Reading the interface between a nanobody and a Deinococcus nuclease inhibitor

The starting design is a nanobody that sits against a nuclease inhibitor from Deinococcus, mainly through its CDR2 and CDR3 loops. All structures and binding outcomes here are computed, not measured.

Target sequence: MTPPPPIGIQPAPDDLARFAEAAGVTPLTLDLTRVDGRAELMSALARDLRLPAYFGRNWDALYDLLTDPDATPPAALHLLGWPDFQARHPQLAQALHDTLTDAQTSNAETGRALWVLA

Starting nanobody: EVQLVESGGRLVRTGGSLRLSCAASGDIFSIKNMGWFRQAPGKEREVVAEIDLSSGSTWHADFVKGRFTISRDNAKNTVYLQMNSLKPEDTAVYYCAANTSKSPYGDYNHWGQGTQVTVSS

The two are predicted to dock like this:
């Protein structure tokens, strides 16, 4: 039985694709390096996490999709540019962090892996 | 505090055009984003379009892309939704919304009362 991913952001591996293959999950990269505000963050999430077209562009909608096996696969999610994003947008970064960790907790209860790596 | 007042909703024929307005007042310098949402009877509220007031960046939902345009008046604290090629499925109450620098997590925390748009066959 594979232990669930730790809750919270873990150090990113050197090779995300190899890590995800070994963990049996989909590698995803959320590119935060050019995100400058809420609207751009929601667009980046939709694009980089391959969310369905009906994504509601809010934190509750993100949580629902990340915990819905019909909407998103088990994943290793790399937050590219996380420390700089945190410094530039601390409230948005907190909301993203809280949403991801809530989704990790829920997924762990149903045996779904969600790794958050930065 | 921020107040939002929508106007412009009315009955129009299929294929017609309509412009909605949302006037913001109060602590307007705190507003970071504004958006248009709609809710048809028996359906969940859905985001139609958004604008970042500092950068001017816009986003439109795929179901309205090419037909609706969000914009703002640089001289006023007003955002617009230009609605062209209207269809009966666009019938809904349209809401203006804003998020401010005081909003935890960047959520939309101010909402207007809504304006009814009805598109007849």

Numbering runs sequentially along each chain, not by an antibody scheme. In CDR2, binder Glu50 forms salt bridges with target Arg38 and Arg57, while binder Trp59 and framework Val47 rest against that same Arg57. In CDR3, Tyr108 lies against target Arg38, Gly106 makes a backbone hydrogen bond to it, and Tyr105 reaches the target helix carrying Ala95. Both chains have a Trp59.

Each variant is compared with the baseline, the best design so far. The first combines N33R and S101T. Binder Asn33, in CDR1, grazes target Arg38 and Ala39, and Ser101, in CDR3, grazes target Gln91. With these changes, the nanobody is predicted to bind less readily. No reliable pose emerges. An arginine beside target Arg38 may be repelled, though neither change is tested alone.

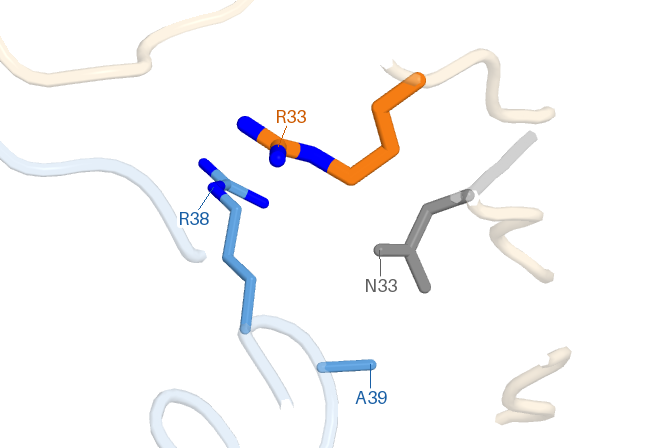
N33R near target Arg38 and Ala39, with the old side chain gray, the new one orange and target residues blue. The close-ups each come from a single predicted structure, whose polar contacts are dashed; the description keeps to bonds found in a majority of the models.

Next come D52L and W59E, both in CDR2. Binder Asp52 lightly touches target loop residues Asp36 and Gly37, and binder Trp59 lies against target Arg57. Together the changes lower predicted affinity. The binder's placement becomes uncertain, perhaps through loss of the aromatic ring, the polar aspartate, or both.

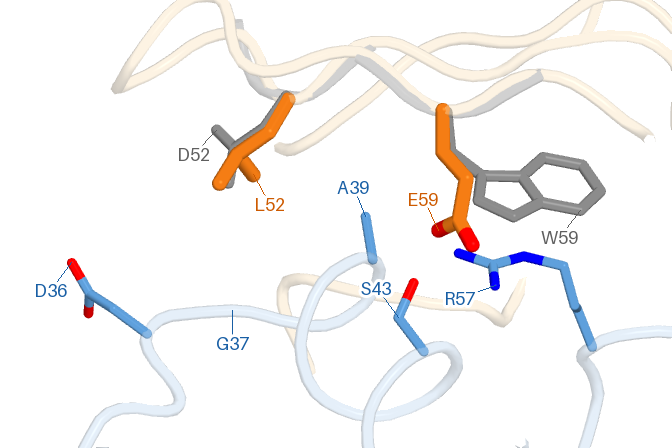
D52L and W59E, overlaid on the baseline pose, near target Asp36, Gly37 and Arg57.

Another variant pairs N33Y with Y105K. Binder Asn33 skims target Arg38 and Ala39. Binder Tyr105 contacts target Ala95, hydrogen-bonds to Asp98 and makes a backbone hydrogen bond to target Trp59. This variant shows poorer predicted binding. It has no dependable pose, so contacts cannot tell us which change is responsible.

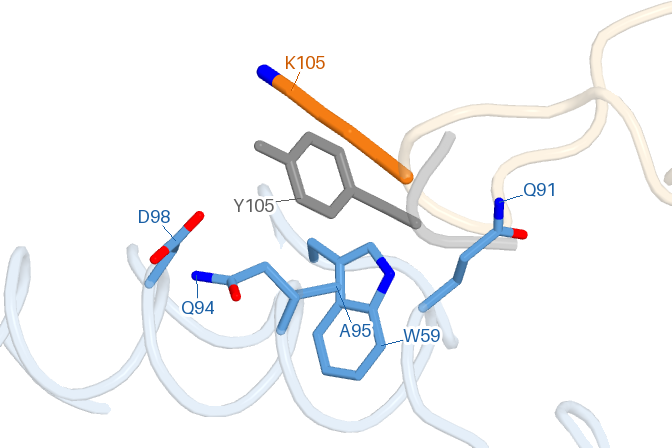
Y105K, overlaid on the baseline pose, near target Trp59, Ala95 and Asp98.

Y105K alone replaces the same tyrosine beside target Ala95 and Asp98. Against the baseline, modelled binding is stronger, and the change is carried forward. Lys105 keeps the backbone bond to target Trp59, rests against that residue and forms a salt bridge with target Asp102. A flexible, positive side chain plausibly suits this acidic neighborhood. The result also points to N33Y as the liability in the preceding pair.

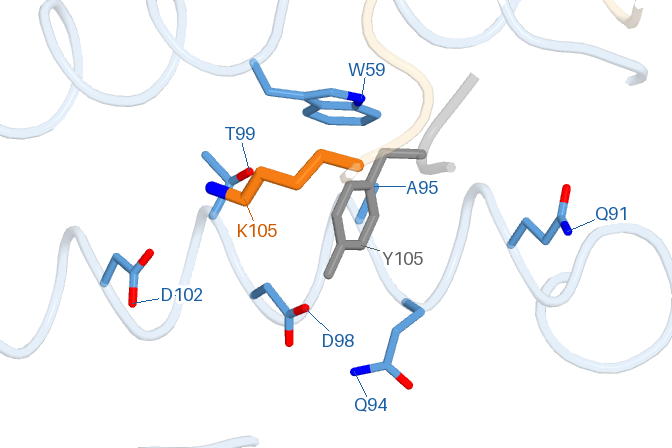
Y105K near target Trp59, Ala95, Asp98 and Asp102.

D52N alters binder Asp52, which brushes target Asp36, Gly37 and Arg38. Predicted affinity falls sharply, and the pose is unresolved. Asparagine has nearly the shape of aspartate but no charge, suggesting that negative charge near target Arg38 matters even with little contact. The earlier leucine also removes that charge.

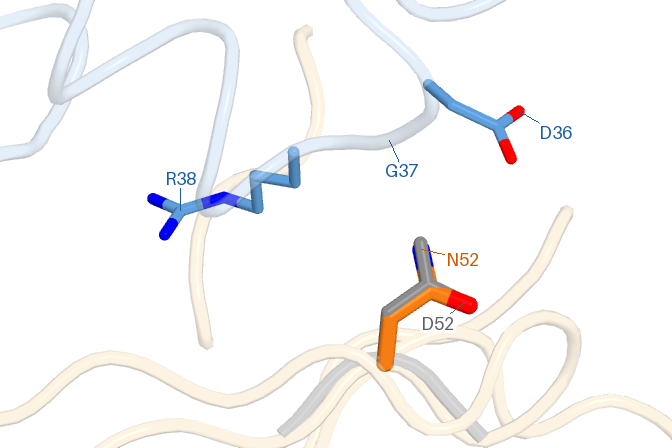
D52N, overlaid on the baseline pose, near target Asp36, Gly37 and Arg38.

K32Q and S101N change binder Lys32 and Ser101, each in marginal contact with target Gln91. The pair outperforms the baseline in prediction, and both are kept. Gln32 has no lasting target contact, Asn101 still only grazes Gln91, and binder Lys105 loses its salt bridge to target Asp102. These contacts do not explain the gain, and neither change can be credited alone.

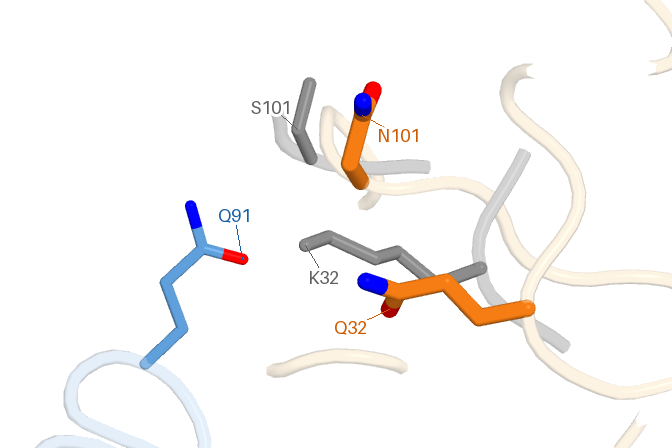
S101N and K32Q near target Gln91.

W59E by itself replaces the binder tryptophan lying against target Arg57. The nanobody is now expected to bind far less readily, and no convincing pose is found. An aromatic face can attract arginine's flat, positive end, and an opposite charge apparently cannot substitute for it here.

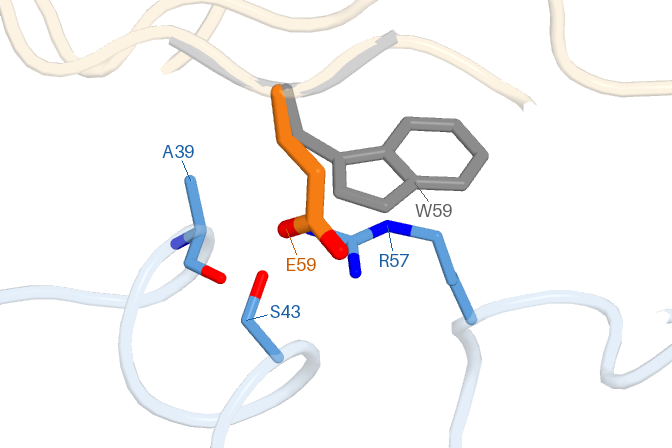
W59E, overlaid on the baseline pose, near target Ala39, Ser43 and Arg57.

E50D and G106Q come together. Binder Glu50 bridges target Arg38 and Arg57, and binder Gly106 has a backbone bond to Arg38. The pair greatly lowers computed affinity and leaves the placement uncertain. The shorter aspartate may fail to reach both arginines, or glutamine may strain CDR3, but the effects cannot be separated.

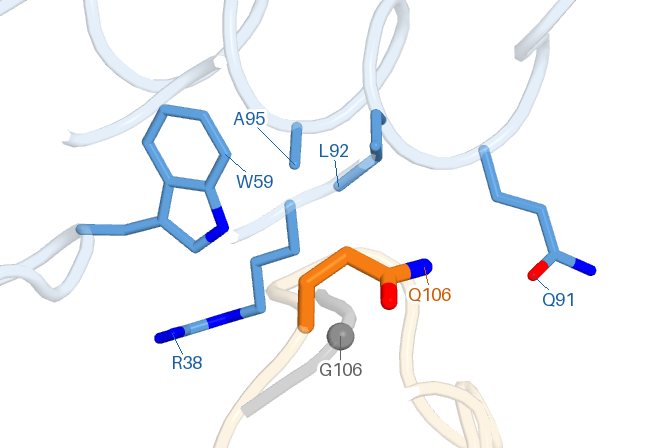
G106Q, overlaid on the baseline pose, near target Arg38, Trp59 and Ala95.

N99L changes CDR3 residue Asn99, which only just reaches target Arg38. The variant shows much better predicted binding and becomes the baseline. Leu99 settles against Arg38, and the loop gains contacts elsewhere: Lys105 forms a salt bridge with target Asp60, Gly106 adds a backbone bond to target Trp59, and Asp107 meets target Asn58. Leucine probably suits the hydrocarbon stretch of the arginine side chain and may help seat the whole loop.

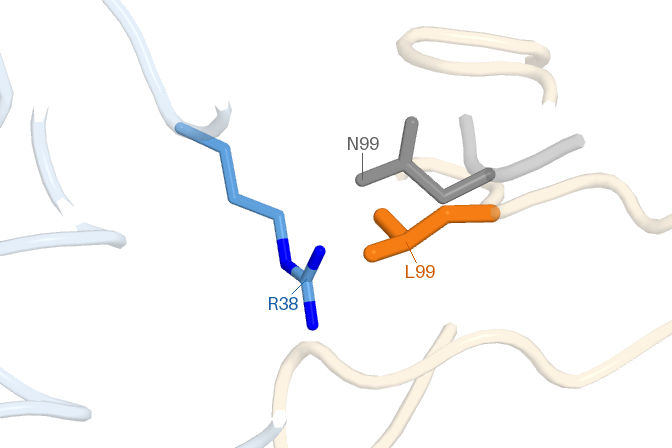
N99L beside target Arg38.

Y108D replaces binder Tyr108, which also lies against target Arg38. This variant is predicted to underperform the baseline by a wide margin, with no trustworthy pose. Arg38 already has acidic partners, so another probably offers less than the ring's broad surface.

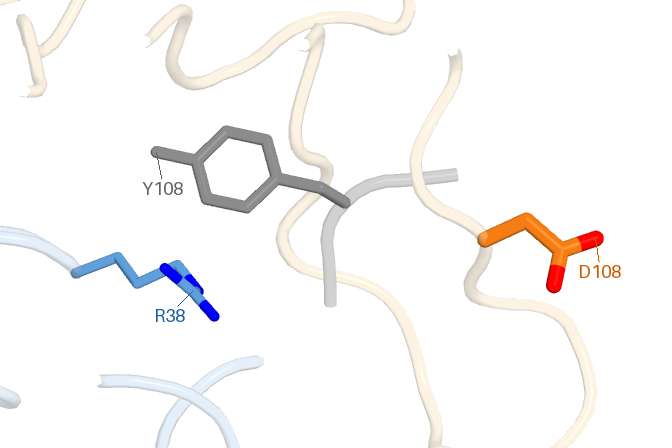
Y108D, overlaid on the baseline pose, beside target Arg38.

D107R reverses a charge in CDR3. Binder Asp107 forms a salt bridge with target Arg38, touches target Asn58 and Trp59, and hydrogen-bonds to the latter's backbone, although it sits near the target's negative Asp60. The nanobody is predicted to bind much less readily. Its pose is unresolved, and repulsion from Arg38 likely outweighs any attraction to Asp60.

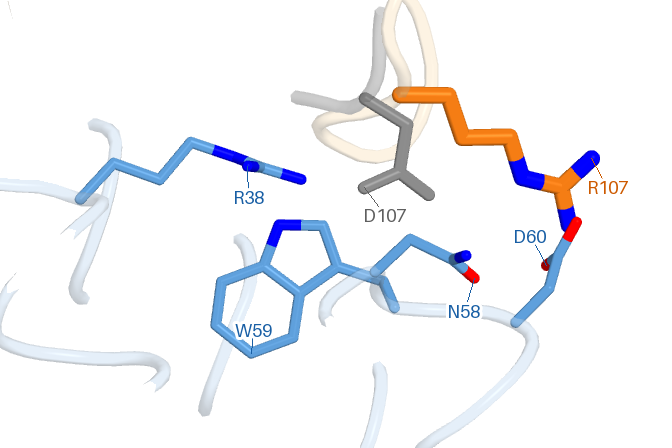
D107R, overlaid on the baseline pose, near target Arg38, Asn58, Trp59 and Asp60.

W59E is next paired with G106Q. Binder Trp59 covers target Arg57, while Gly106 makes backbone bonds to target Arg38 and Trp59. These changes lower predicted affinity steeply. Gln106 keeps those bonds and adds contact with target Ala95. Glu59 leaves Arg57 for target Ala39 and Ser43, hydrogen-bonding to the serine but approaching the like charge of target Glu40. That shift could account for the loss, so the effect of G106Q remains unclear.

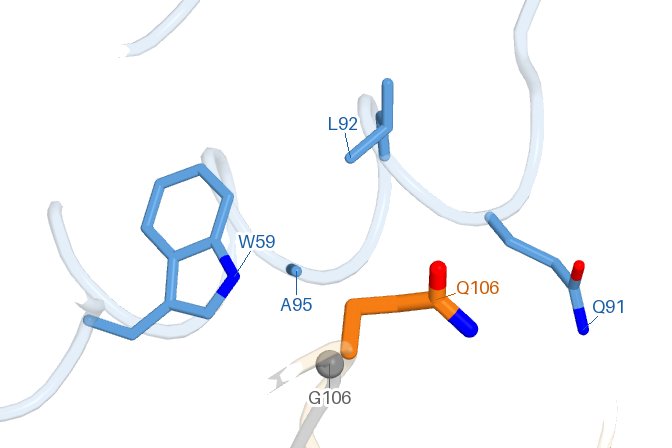
G106Q near target Trp59, Gln91, Leu92 and Ala95.

W59M puts a flexible, nonpolar side chain in place of the binder ring on target Arg57. Compared with the baseline, modelled binding is far weaker. Met59 still touches Arg57, which suggests that contact alone is insufficient and that tryptophan's size or aromatic face matters.

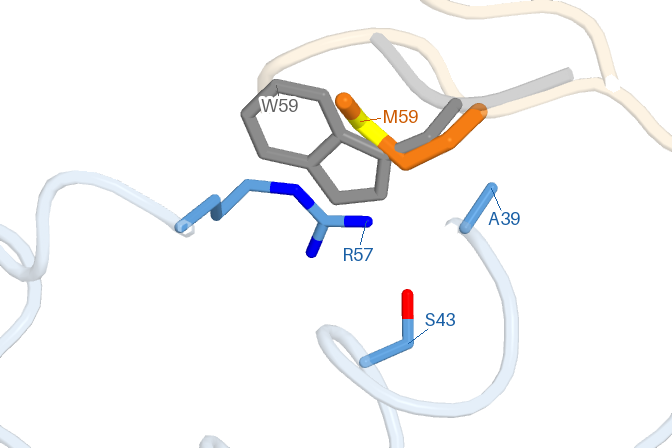
W59M near target Ala39, Ser43 and Arg57.

W59E is then made alone on the present baseline, again removing the ring from target Arg57. Expected affinity falls a long way. Glu59 contacts target Ala39, Glu40 and Ser43 and hydrogen-bonds to the serine, while binder Ser55 gains a bond to the backbone of target Asp36. These bonds apparently cannot offset lost packing on Arg57 and repulsion from Glu40.

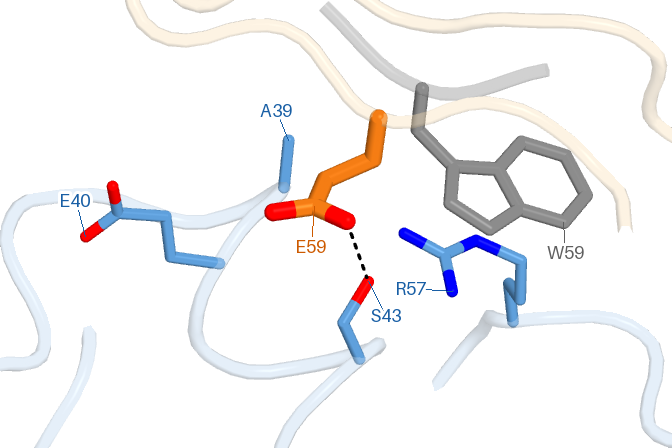
W59E near target Ala39, Glu40, Ser43 and Arg57.

D107Y replaces the binder aspartate that links target Arg38 with the backbone of target Trp59. In prediction it falls far short of the baseline, and no reliable pose results. Tyrosine and arginine are both bulkier than aspartate and lack its negative charge, so this site seems to need a small acid.

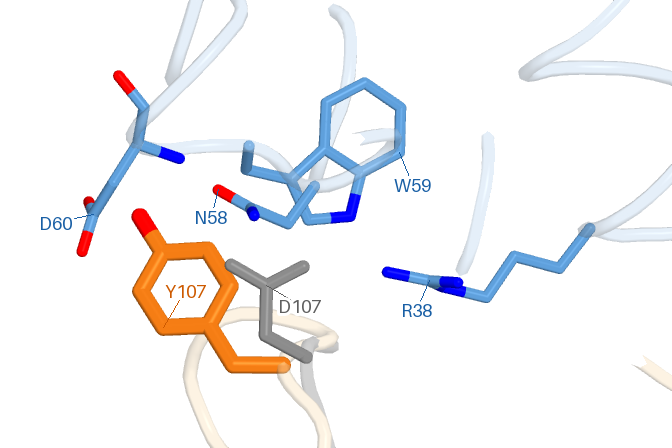
D107Y, overlaid on the baseline pose, near target Arg38, Asn58, Trp59 and Asp60.

S103N changes binder Ser103, a CDR3 residue with no persistent target contact. The nanobody is predicted to bind less readily. Asn103 makes no lasting contact either, so the interface offers no explanation.

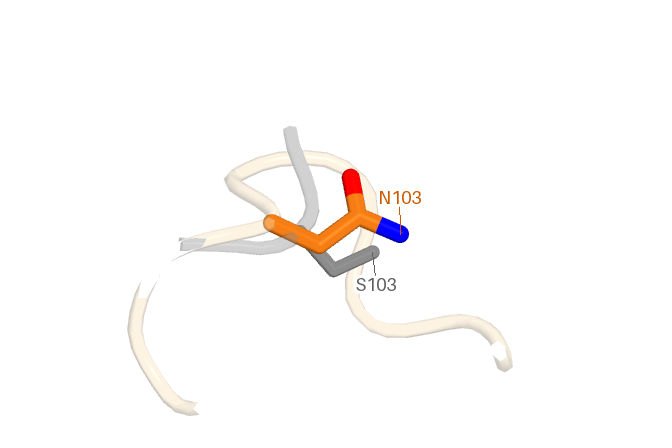
S103N, with no target residue close enough to draw.

The best design overall carries K32Q, N99L, S101N and Y105K. It has a confidently modelled interface and is predicted to bind far better than the start.

Its sequence is: EVQLVESGGRLVRTGGSLRLSCAASGDIFSIQNMGWFRQAPGKEREVVAEIDLSSGSTWHADFVKGRFTISRDNAKNTVYLQMNSLKPEDTAVYYCAALTNKSPKGDYNHWGQGTQVTVSS

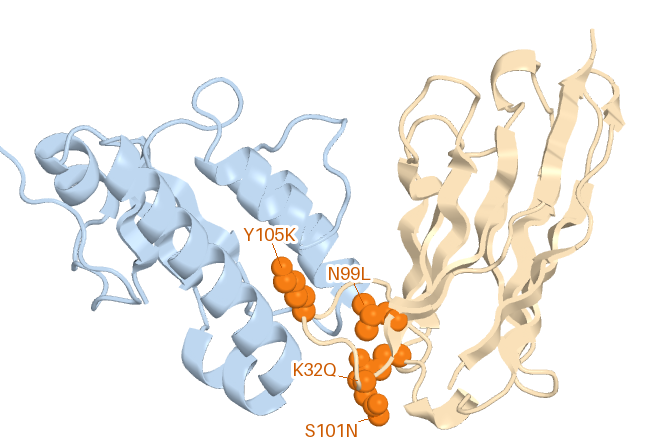
The whole final complex, with the target pale blue, the binder pale orange and side chains that differ from the start as orange spheres.

The predictions favor a binder that surrounds target Arg38 and Arg57 with both negative charge and packing surface. On the binder, Glu50 and Asp107 supply salt bridges, and Asp52 hydrogen-bonds to the backbone of target Arg38. Packing is best served by tryptophan at binder position 59, joining Val47 on target Arg57, and by leucine at 99 and tyrosine at 108, joining Asn33 on target Arg38. Lysine is favored at binder position 105, near target acids. Binder Gly106 provides backbone bonds, though neither it nor Glu50 is changed alone, and Gln32 and Asn101 are supported only as a pair.

The predictions argue against removing the binder's negative charge at 52 or 107, trading its rings at 59 or 108 for acids, substituting methionine at 59 and, less certainly, adding bulk at 33. Around these arginines, they favor keeping acids and aromatic rings each in their own places.